# Designing a minibinder for nicotinamide nucleotide adenylyltransferase 1

The target is nicotinamide nucleotide adenylyltransferase 1, from Boreoeutheria.

Target sequence: MCSVCQSGVSWGGIFCSPFNLIPISFLVLMRIDFATRKIAKLLKPQKVIEQNEDSFTIHTYSSLRNYLVTFKVGEEFDEDNKGLDNRKCKSLVTWDNDRLTCIQKGEKKNRGWTHWMEGDKLHLEMFCEGQVCKQTFQRA

Starting minibinder: QEVYRPIGEYYYEPDPEATQEIVNSPELLRMLARRVIIQFGLAEEEEIEALANDPAFLQRLKELLLQ

Modelled complex:
């Protein structure tokens, strides 16, 4: 089953990140799920998308962190705020079938995201090694 | 420029014990940070671990949780 990380839906069960290999007790999972829901209600995230021809800037604003990425479709770029400088990662965004898809090449395979529009909704899927996390936003 | 906000409402029952346990456990706070970063797209994949271990981010997460 695809793990769907949509805002405002019920939690998607056990936290199944490929980056968390330590066994987690059921009680810990319930506490994390509670806290995630509380944070979600207070976080109030927004996405702002700026486009000029084939150049994009996608902002994510929230109570916890503001984040942006800027790219030109078809041109590889380095990620702007790398946390680990000894890791080399290239990203490429392509436009295909009304979807904007980013593939991130590095030591971890099959990572990236896809944004697409459906009416007034903006959908985001993030994927890593077969795991998929989806969010949906509404035009404000 | 287009502005987008997430769809839906979040529900939780107040749980002060869970809040206190998470705030007082660096391990649990980091686990929460990873979950929140991933769920709300606050970082690219290669940055998740660095952000989840960033003291300033963890402090803000703790403050938000205590509201």
């Amino acid at each position: 089953m695809c793990s769907v990380c949509q805002s405002g839906v019920s939690w998607g069960g056990i936290f199944c990140s490929p980056f968390n290999l330590i066994p987690i007790s059921f009680l810990v999972l319930m506490r994390i799920d509670f806290a995630t829901r509380k944070i979600a209600k207070l976080l109030k995230p927004q996405k702002v998308i700026e486009q000029n021809e084939d150049s994009f800037t996608i902002h994510t604003y929230s109570s916890l962190r503001n984040y942006l990425v800027t790219f030109k479709v078809g041109e590889e770029f380095d990620e702007d705020n790398k946390g680990l400088d000894n890791r080399k990662c290239k990203s490429l965004v392509t436009w295909d079938n009304d979807r904007l898809t980013c593939i991130q090449k590095g030591e971890k395979k099959n990572r990236g995201w896809t944004h697409w529009m459906e009416g007034d909704k903006l959908h985001l899927e993030m994927f890593c090694e077969g795991q998929v996390c989806k969010q949906t936003f509404q035009r404000a | 420029q287009e502005v987008y906000r997430p769809i839906g409402e979040y529900y939780y029952e107040p749980d002060p014990e869970a809040t206190q346990e998470i705030v007082n456990s660096p391990e649990l706070l980091r686990m929460l940070a990873r979950r929140v970063i991933i769920q709300f797209g606050l970082a690219e994949e290669e940055e998740i671990e660095a952000l989840a271990n960033d003291p300033a981010f963890l402090q803000r997460l703790k403050e938000l949780l205590l509201q």

All structures and binding outcomes here are computed predictions, and none comes from an experiment.

## The binder's first strand and adjoining loop

The first variant puts tyrosine in place of the binder's Glu2, which makes a backbone hydrogen bond with the target's Ile49 and a salt bridge with its Arg139. It is predicted to bind about as well as the reference, the best design so far, which therefore remains the starting sequence. The backbone bond survives and the ring rests against Arg139, so the salt bridge appears dispensable.

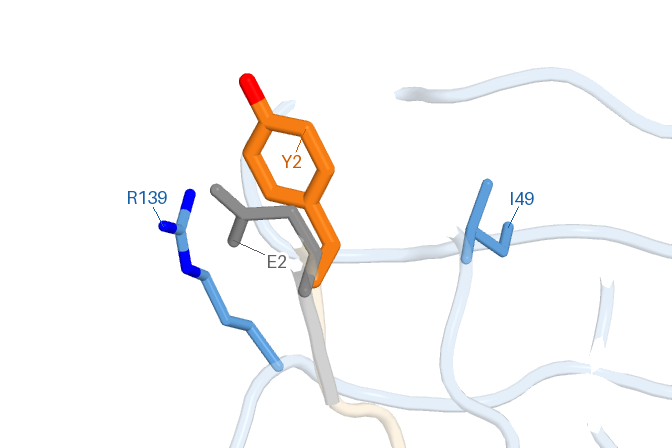
Tyrosine in place of Glu2 beside the target's Ile49 and Arg139, with the old side chain gray, the new one orange and target residues blue. The close-ups each come from a single predicted structure, whose polar contacts are dashed; the text counts only contacts that most of the models share.

Next come glycine in place of Tyr4, arginine in place of Leu42 and isoleucine in place of Leu64. Tyr4 lies against target residues including Ile49, Met117, Leu122 and Phe137, while both leucines touch the target's Leu64. Predicted binding is far worse, with no reliable placement of the binder. Losing the ring is a plausible cause, though the substitutions cannot be separated.

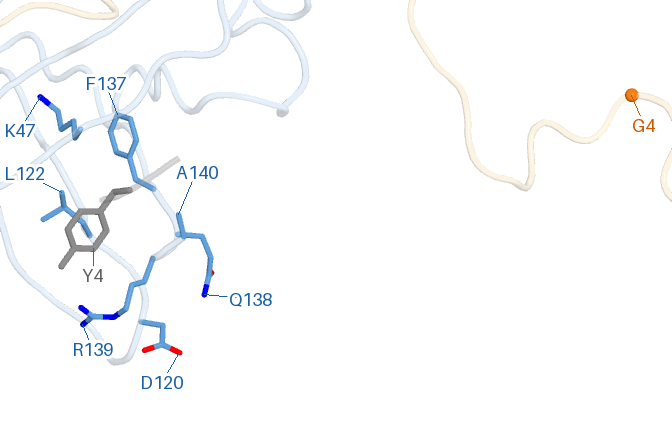
Glycine in place of Tyr4, overlaid on the reference pose near the target's Lys47, Leu122 and Phe137.

With tryptophan in place of Glu2, the partner of the target's Ile49 and Arg139, predicted binding is essentially unchanged. The indole touches both residues and the backbone bond persists, suggesting that extra surface here adds little.

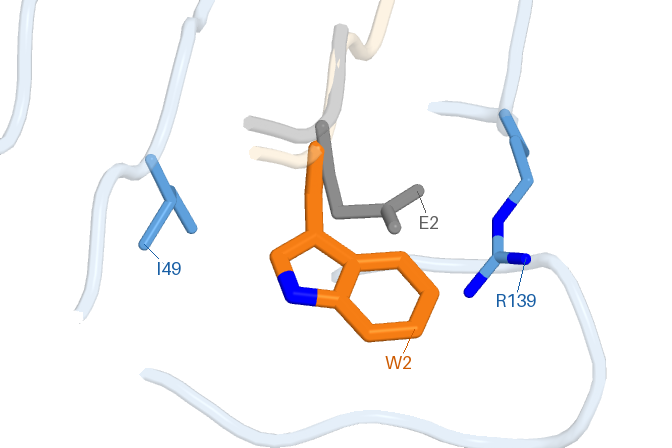
Tryptophan in place of Glu2, with the target's Ile49 and Arg139.

The binder's loop residue Asp15 forms a salt bridge with the target's Arg31 and touches its Phe34. Threonine in place of Asp15 is predicted to bind far worse, and its docking is uncertain. The neutral, branched side chain may forfeit useful charge pairing or distort the loop.

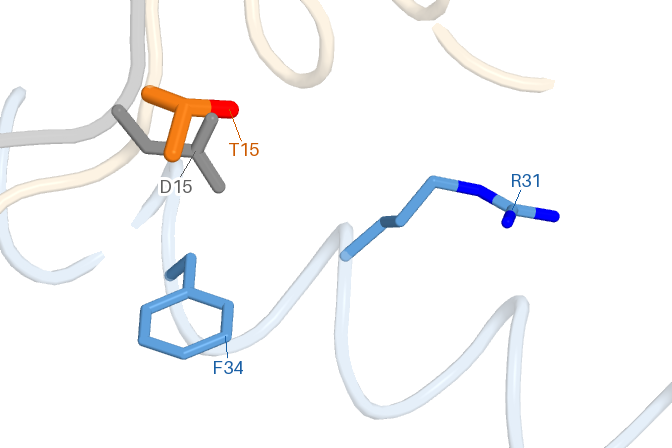
Threonine in place of Asp15, near the target's Arg31 and Phe34.

Another variant has aspartate in place of Tyr4, whose ring meets the target's Met117, Leu122 and Phe137. It is predicted to bind far worse and finds no dependable pose. This single substitution shows that position 4 matters, probably because a short, charged side chain cannot cover that largely hydrophobic patch.

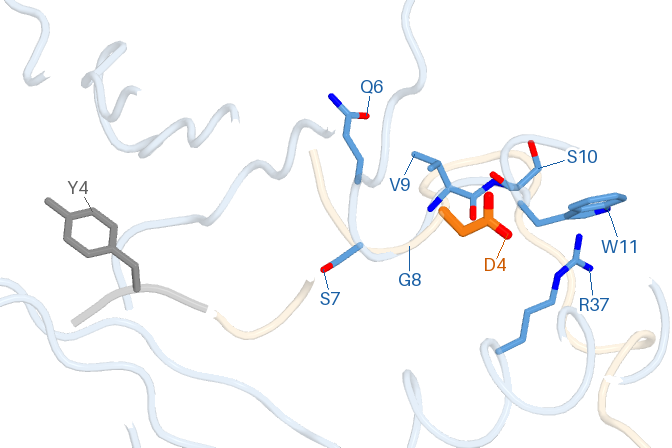
Aspartate in place of Tyr4, overlaid on the reference pose, with the target's Gln6 through Trp11 and Arg37.

Glycine in place of Pro14 alters a loop residue that only grazes the target's Phe34. The variant is predicted to bind far worse, with its position unresolved. So faint a contact does not explain the loss, but proline may hold the loop in a shape that flexible glycine cannot maintain.

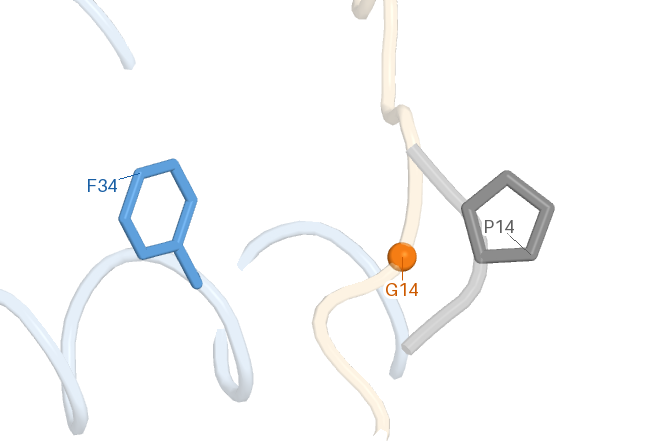
Glycine in place of Pro14, beside the target's Phe34.

## Contacts along the binder's helices and strand

In the binder's fourth helix, Arg60 donates a hydrogen bond to the backbone of the target's Ser63 and lies against its Leu64. Leucine in place of Arg60 is predicted to bind far worse, and no trustworthy complex emerges. Leucine lacks both the reach and the polar tip that this target loop may favor.

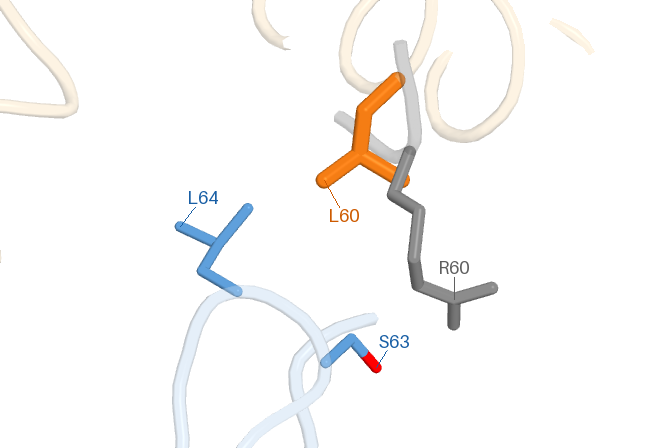
Leucine in place of Arg60, near the target's Ser63 and Leu64.

Aspartate in place of Glu2 shortens the side chain paired with the target's Arg139. Predicted binding stays about level. Both the salt bridge and the backbone bond to the target's Ile49 remain, consistent with a position that contributes mainly through its backbone.

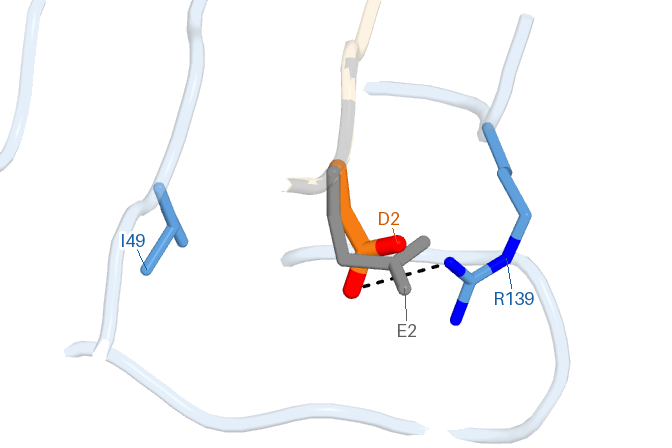
Aspartate in place of Glu2, with the target's Ile49 and Arg139.

One variant combines glutamine in place of Val3, serine in place of Gln39 and tryptophan in place of Gln67. Val3 touches the target's Gln46, Val48 and Ala140, while Gln39 and Gln67 make backbone hydrogen bonds to its Gln135 and Lys38, respectively. The combination is predicted to bind worse and lacks a reliable pose. Valine's preference for strands may matter, but no substitution is isolated.

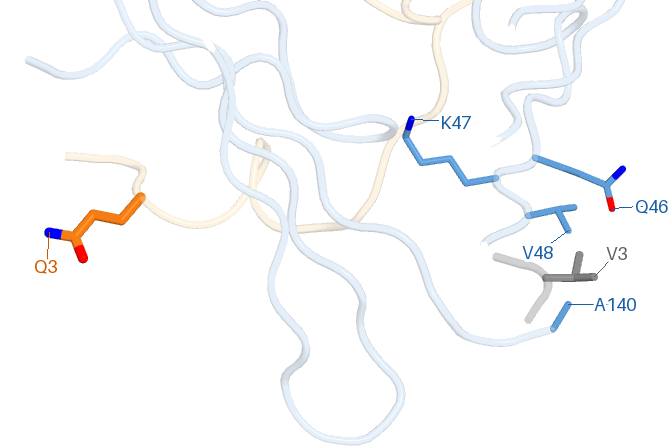
Glutamine in place of Val3, overlaid on the reference pose near the target's Gln46, Val48 and Ala140.

Histidine in place of Arg34 changes a second-helix residue that just brushes the target's Phe15. It is predicted to bind much as the reference does. Histidine only skims the target's Ile14, so the position seems peripheral.

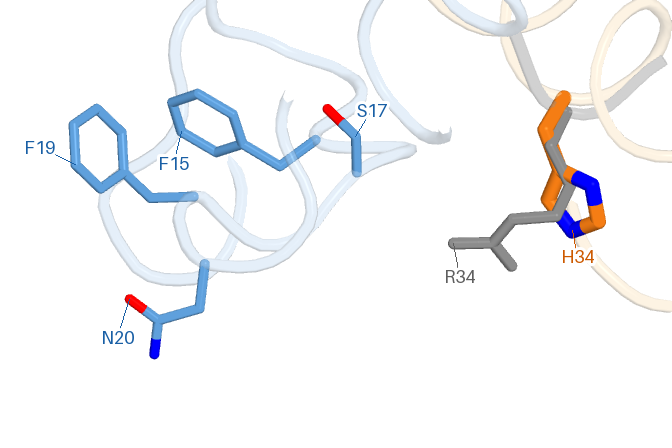
Histidine in place of Arg34, near the target's Phe15, Ser17, Phe19 and Asn20.

Phenylalanine in place of Ile7 comes with asparagine in place of Tyr10 and methionine in place of Phe40. Ile7 meets the target's Lys121 and its strand from Thr136 to Gln138. The two aromatic residues share the target's Ala40, with Tyr10 also touching Lys41 and Phe40 touching Leu43. The prediction shows no appreciable change in binding. These contacts persist and methionine also reaches the target's Pro45, suggesting some latitude, although opposing effects could cancel.

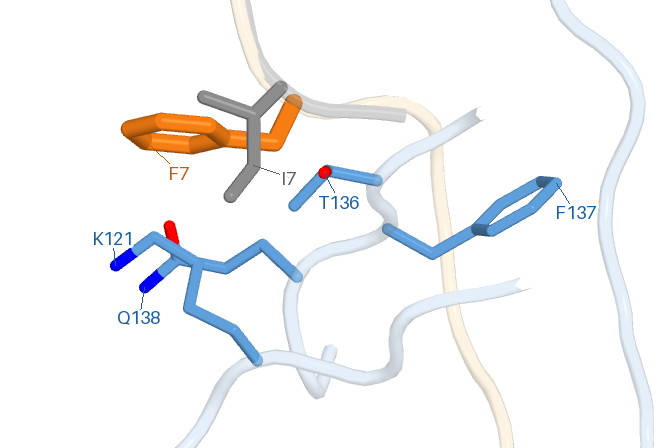
Phenylalanine in place of Ile7, with the target's Lys121, Thr136, Phe137 and Gln138.

The following variant has tryptophan in place of Tyr11, glutamine in place of Leu28 and alanine in place of Leu32. Tyr11 lightly contacts the target's Arg37, Leu28 skirts its Val28 and Ile32, and Leu32 rests on its Ala35 and Thr36. Binding is predicted to be far worse, with no convincing placement. Removing both leucines may weaken the second helix's hydrophobic face, though tryptophan could also contribute.

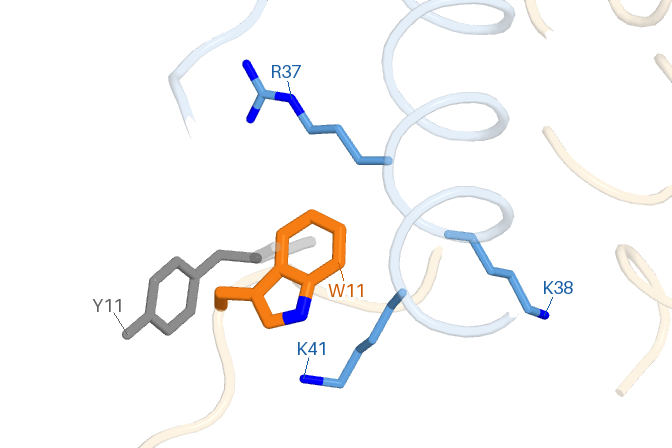
Tryptophan in place of Tyr11, overlaid on the reference pose near the target's Arg37, Lys38 and Lys41.

Isoleucine in place of Val3, phenylalanine in place of Tyr4 and valine in place of Ile7 alter residues lying along the target's strands, around Val48 and Phe137. Together they are predicted to bind far worse, leaving the pose in doubt. The contacts do not reveal why, but even conservative substitutions may add up in a closely fitted region.

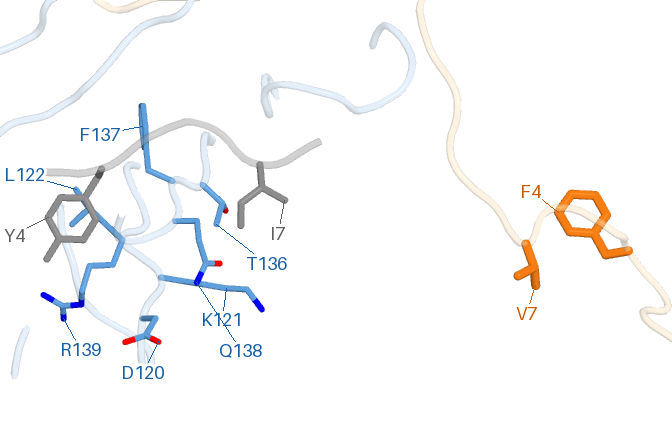
Phenylalanine in place of Tyr4 and valine in place of Ile7, overlaid on the reference pose near the target's Lys121, Leu122 and Phe137.

## The binder's second and third helices and their connecting loop

At the start of the third helix, the binder's Glu45 touches the target's Arg111 and Cys128. Proline in place of Glu45 is predicted to bind better, and this variant becomes the reference. Proline settles against the target's Gln104, Gly112, Trp113 and Met126, while the binder's Glu44 gains a hydrogen bond to Trp113. The ring probably suits both this partly hydrophobic surface and the first turn of a helix, where no backbone NH is needed.

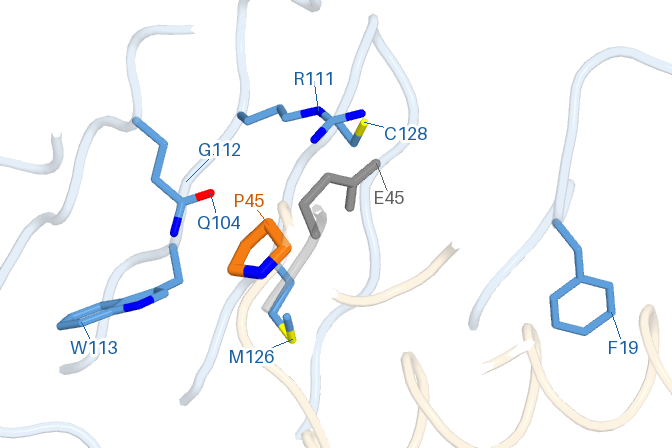
Proline in place of Glu45, near the target's Gln104, Arg111, Trp113 and Met126.

Glutamine in place of Gly41 adds a side chain to a loop residue with a backbone hydrogen bond to the target's Tyr67. Predicted binding is comparable to that of the reference, so the substitution is not retained. Glutamine keeps that bond, hydrogen-bonds to the target's Lys47 and touches its Leu124 and Met126. Losing glycine's conformational freedom may offset these gains.

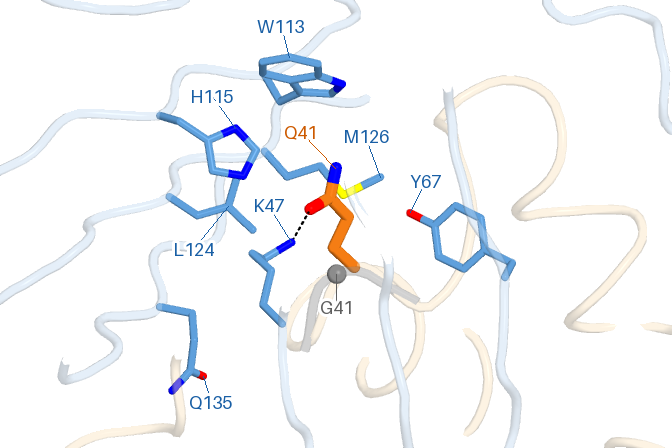
Glutamine in place of Gly41, near the target's Lys47, Tyr67, Leu124 and Met126.

Next are asparagine in place of Gln39, glutamate in place of Pro45 and methionine in place of Leu51. In the reference, Gln39 touches the target's Trp11 and Ile14, Pro45 sits against its Trp113 and Met126, and Leu51 meets its Arg65 and Leu84. This variant is predicted to bind far worse. Asparagine shifts to the target's Phe15, methionine scarcely reaches Arg65, and glutamate forms salt bridges with Lys108 and Arg111. Giving up proline likely explains part of the decline, despite the new charge pairs.

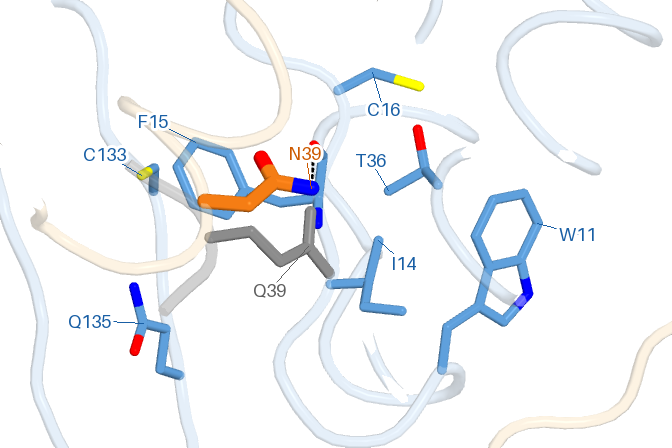
Asparagine in place of Gln39, near the target's Trp11, Ile14 and Phe15.

Methionine in place of Leu28, which now lies against the target's Val28, leaves predicted binding about the same, and the reference stands. Methionine contacts the target's Arg31 instead, apparently trading one modest contact for another.

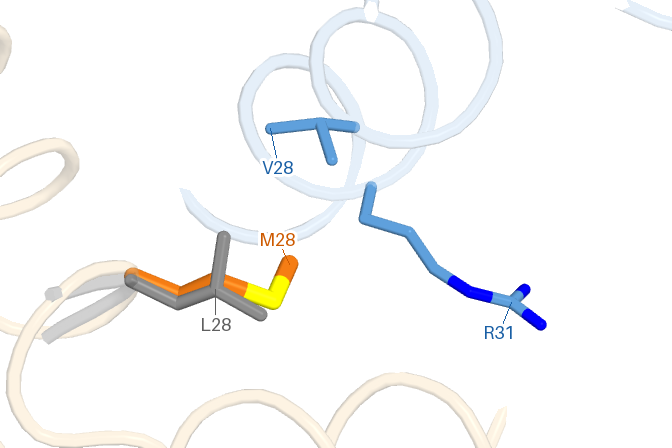
Methionine in place of Leu28, with the target's Val28 and Arg31.

Glutamine in place of Gly41 returns, alongside proline in place of Glu44 and methionine in place of Leu64. Gly41 and Glu44 both hydrogen-bond to the target's Tyr67, and Glu44 also bonds to Trp113 but lies near the like-charged Glu79. The binder's Leu64 touches the target's Ile39, Leu42 and Leu64. The variant is predicted to bind better and becomes the reference.

Glutamine again reaches the target's Lys47 and Met126, proline rests on its Tyr67, Glu79 and Asp80, and methionine extends to its Leu43. Because glutamine alone makes little difference, the gain probably involves relieved repulsion or a stiffer loop at position 44, fuller packing at position 64, or some combination.

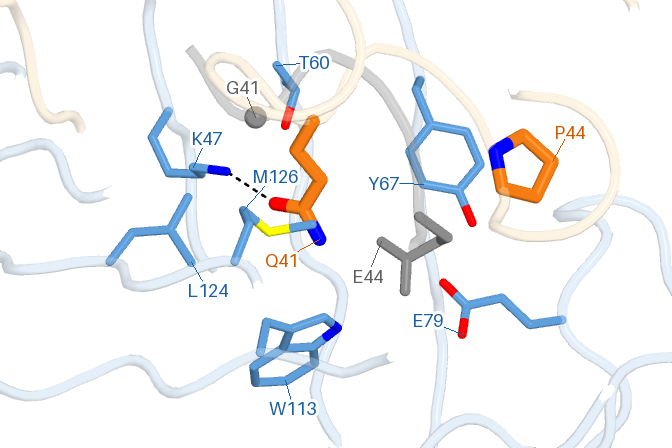
Proline in place of Glu44 and glutamine in place of Gly41, near the target's Lys47, Tyr67, Glu79 and Met126.

## What the predictions favor at this interface

The best design carries Gln41, Pro44, Pro45 and Met64. It has a confidently modelled interface and is predicted to bind far better than the starting design.

Final sequence: QEVYRPIGEYYYEPDPEATQEIVNSPELLRMLARRVIIQFQLAPPEEIEALANDPAFLQRLKEMLLQ

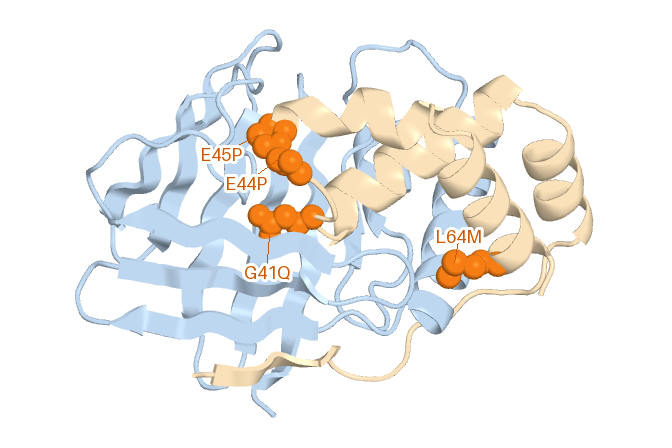
The final complex, with the target pale blue, the binder pale orange and side chains that differ from the start as orange spheres.

The predictions favor a binder strand that pairs with the target's backbone at Lys47, Ile49, Gln138 and Ala140, with Tyr4 covering the patch around Met117, Leu122 and Phe137. Position 2 accepts acidic or aromatic side chains, whereas small or charged residues at position 4, and simultaneous changes at positions 3, 4 and 7, are best avoided.

Along the target's helix from Ala35 to Leu43, the modelled interface relies on hydrophobic binder residues at positions 32, 36, 40, 61, 64 and 65, though not all are tested. The predictions also favor keeping the binder's Pro14, Asp15 and Arg60, since the single substitution tried at each is very costly. Asp15 lacks its salt bridge in the final model, so its role may be partly structural.

Where the binder's third helix begins, the predictions favor compact, rigid, uncharged residues over glutamates: proline at position 45 on its own evidence, and proline at position 44, beside the target's acidic Glu79, as part of a combination.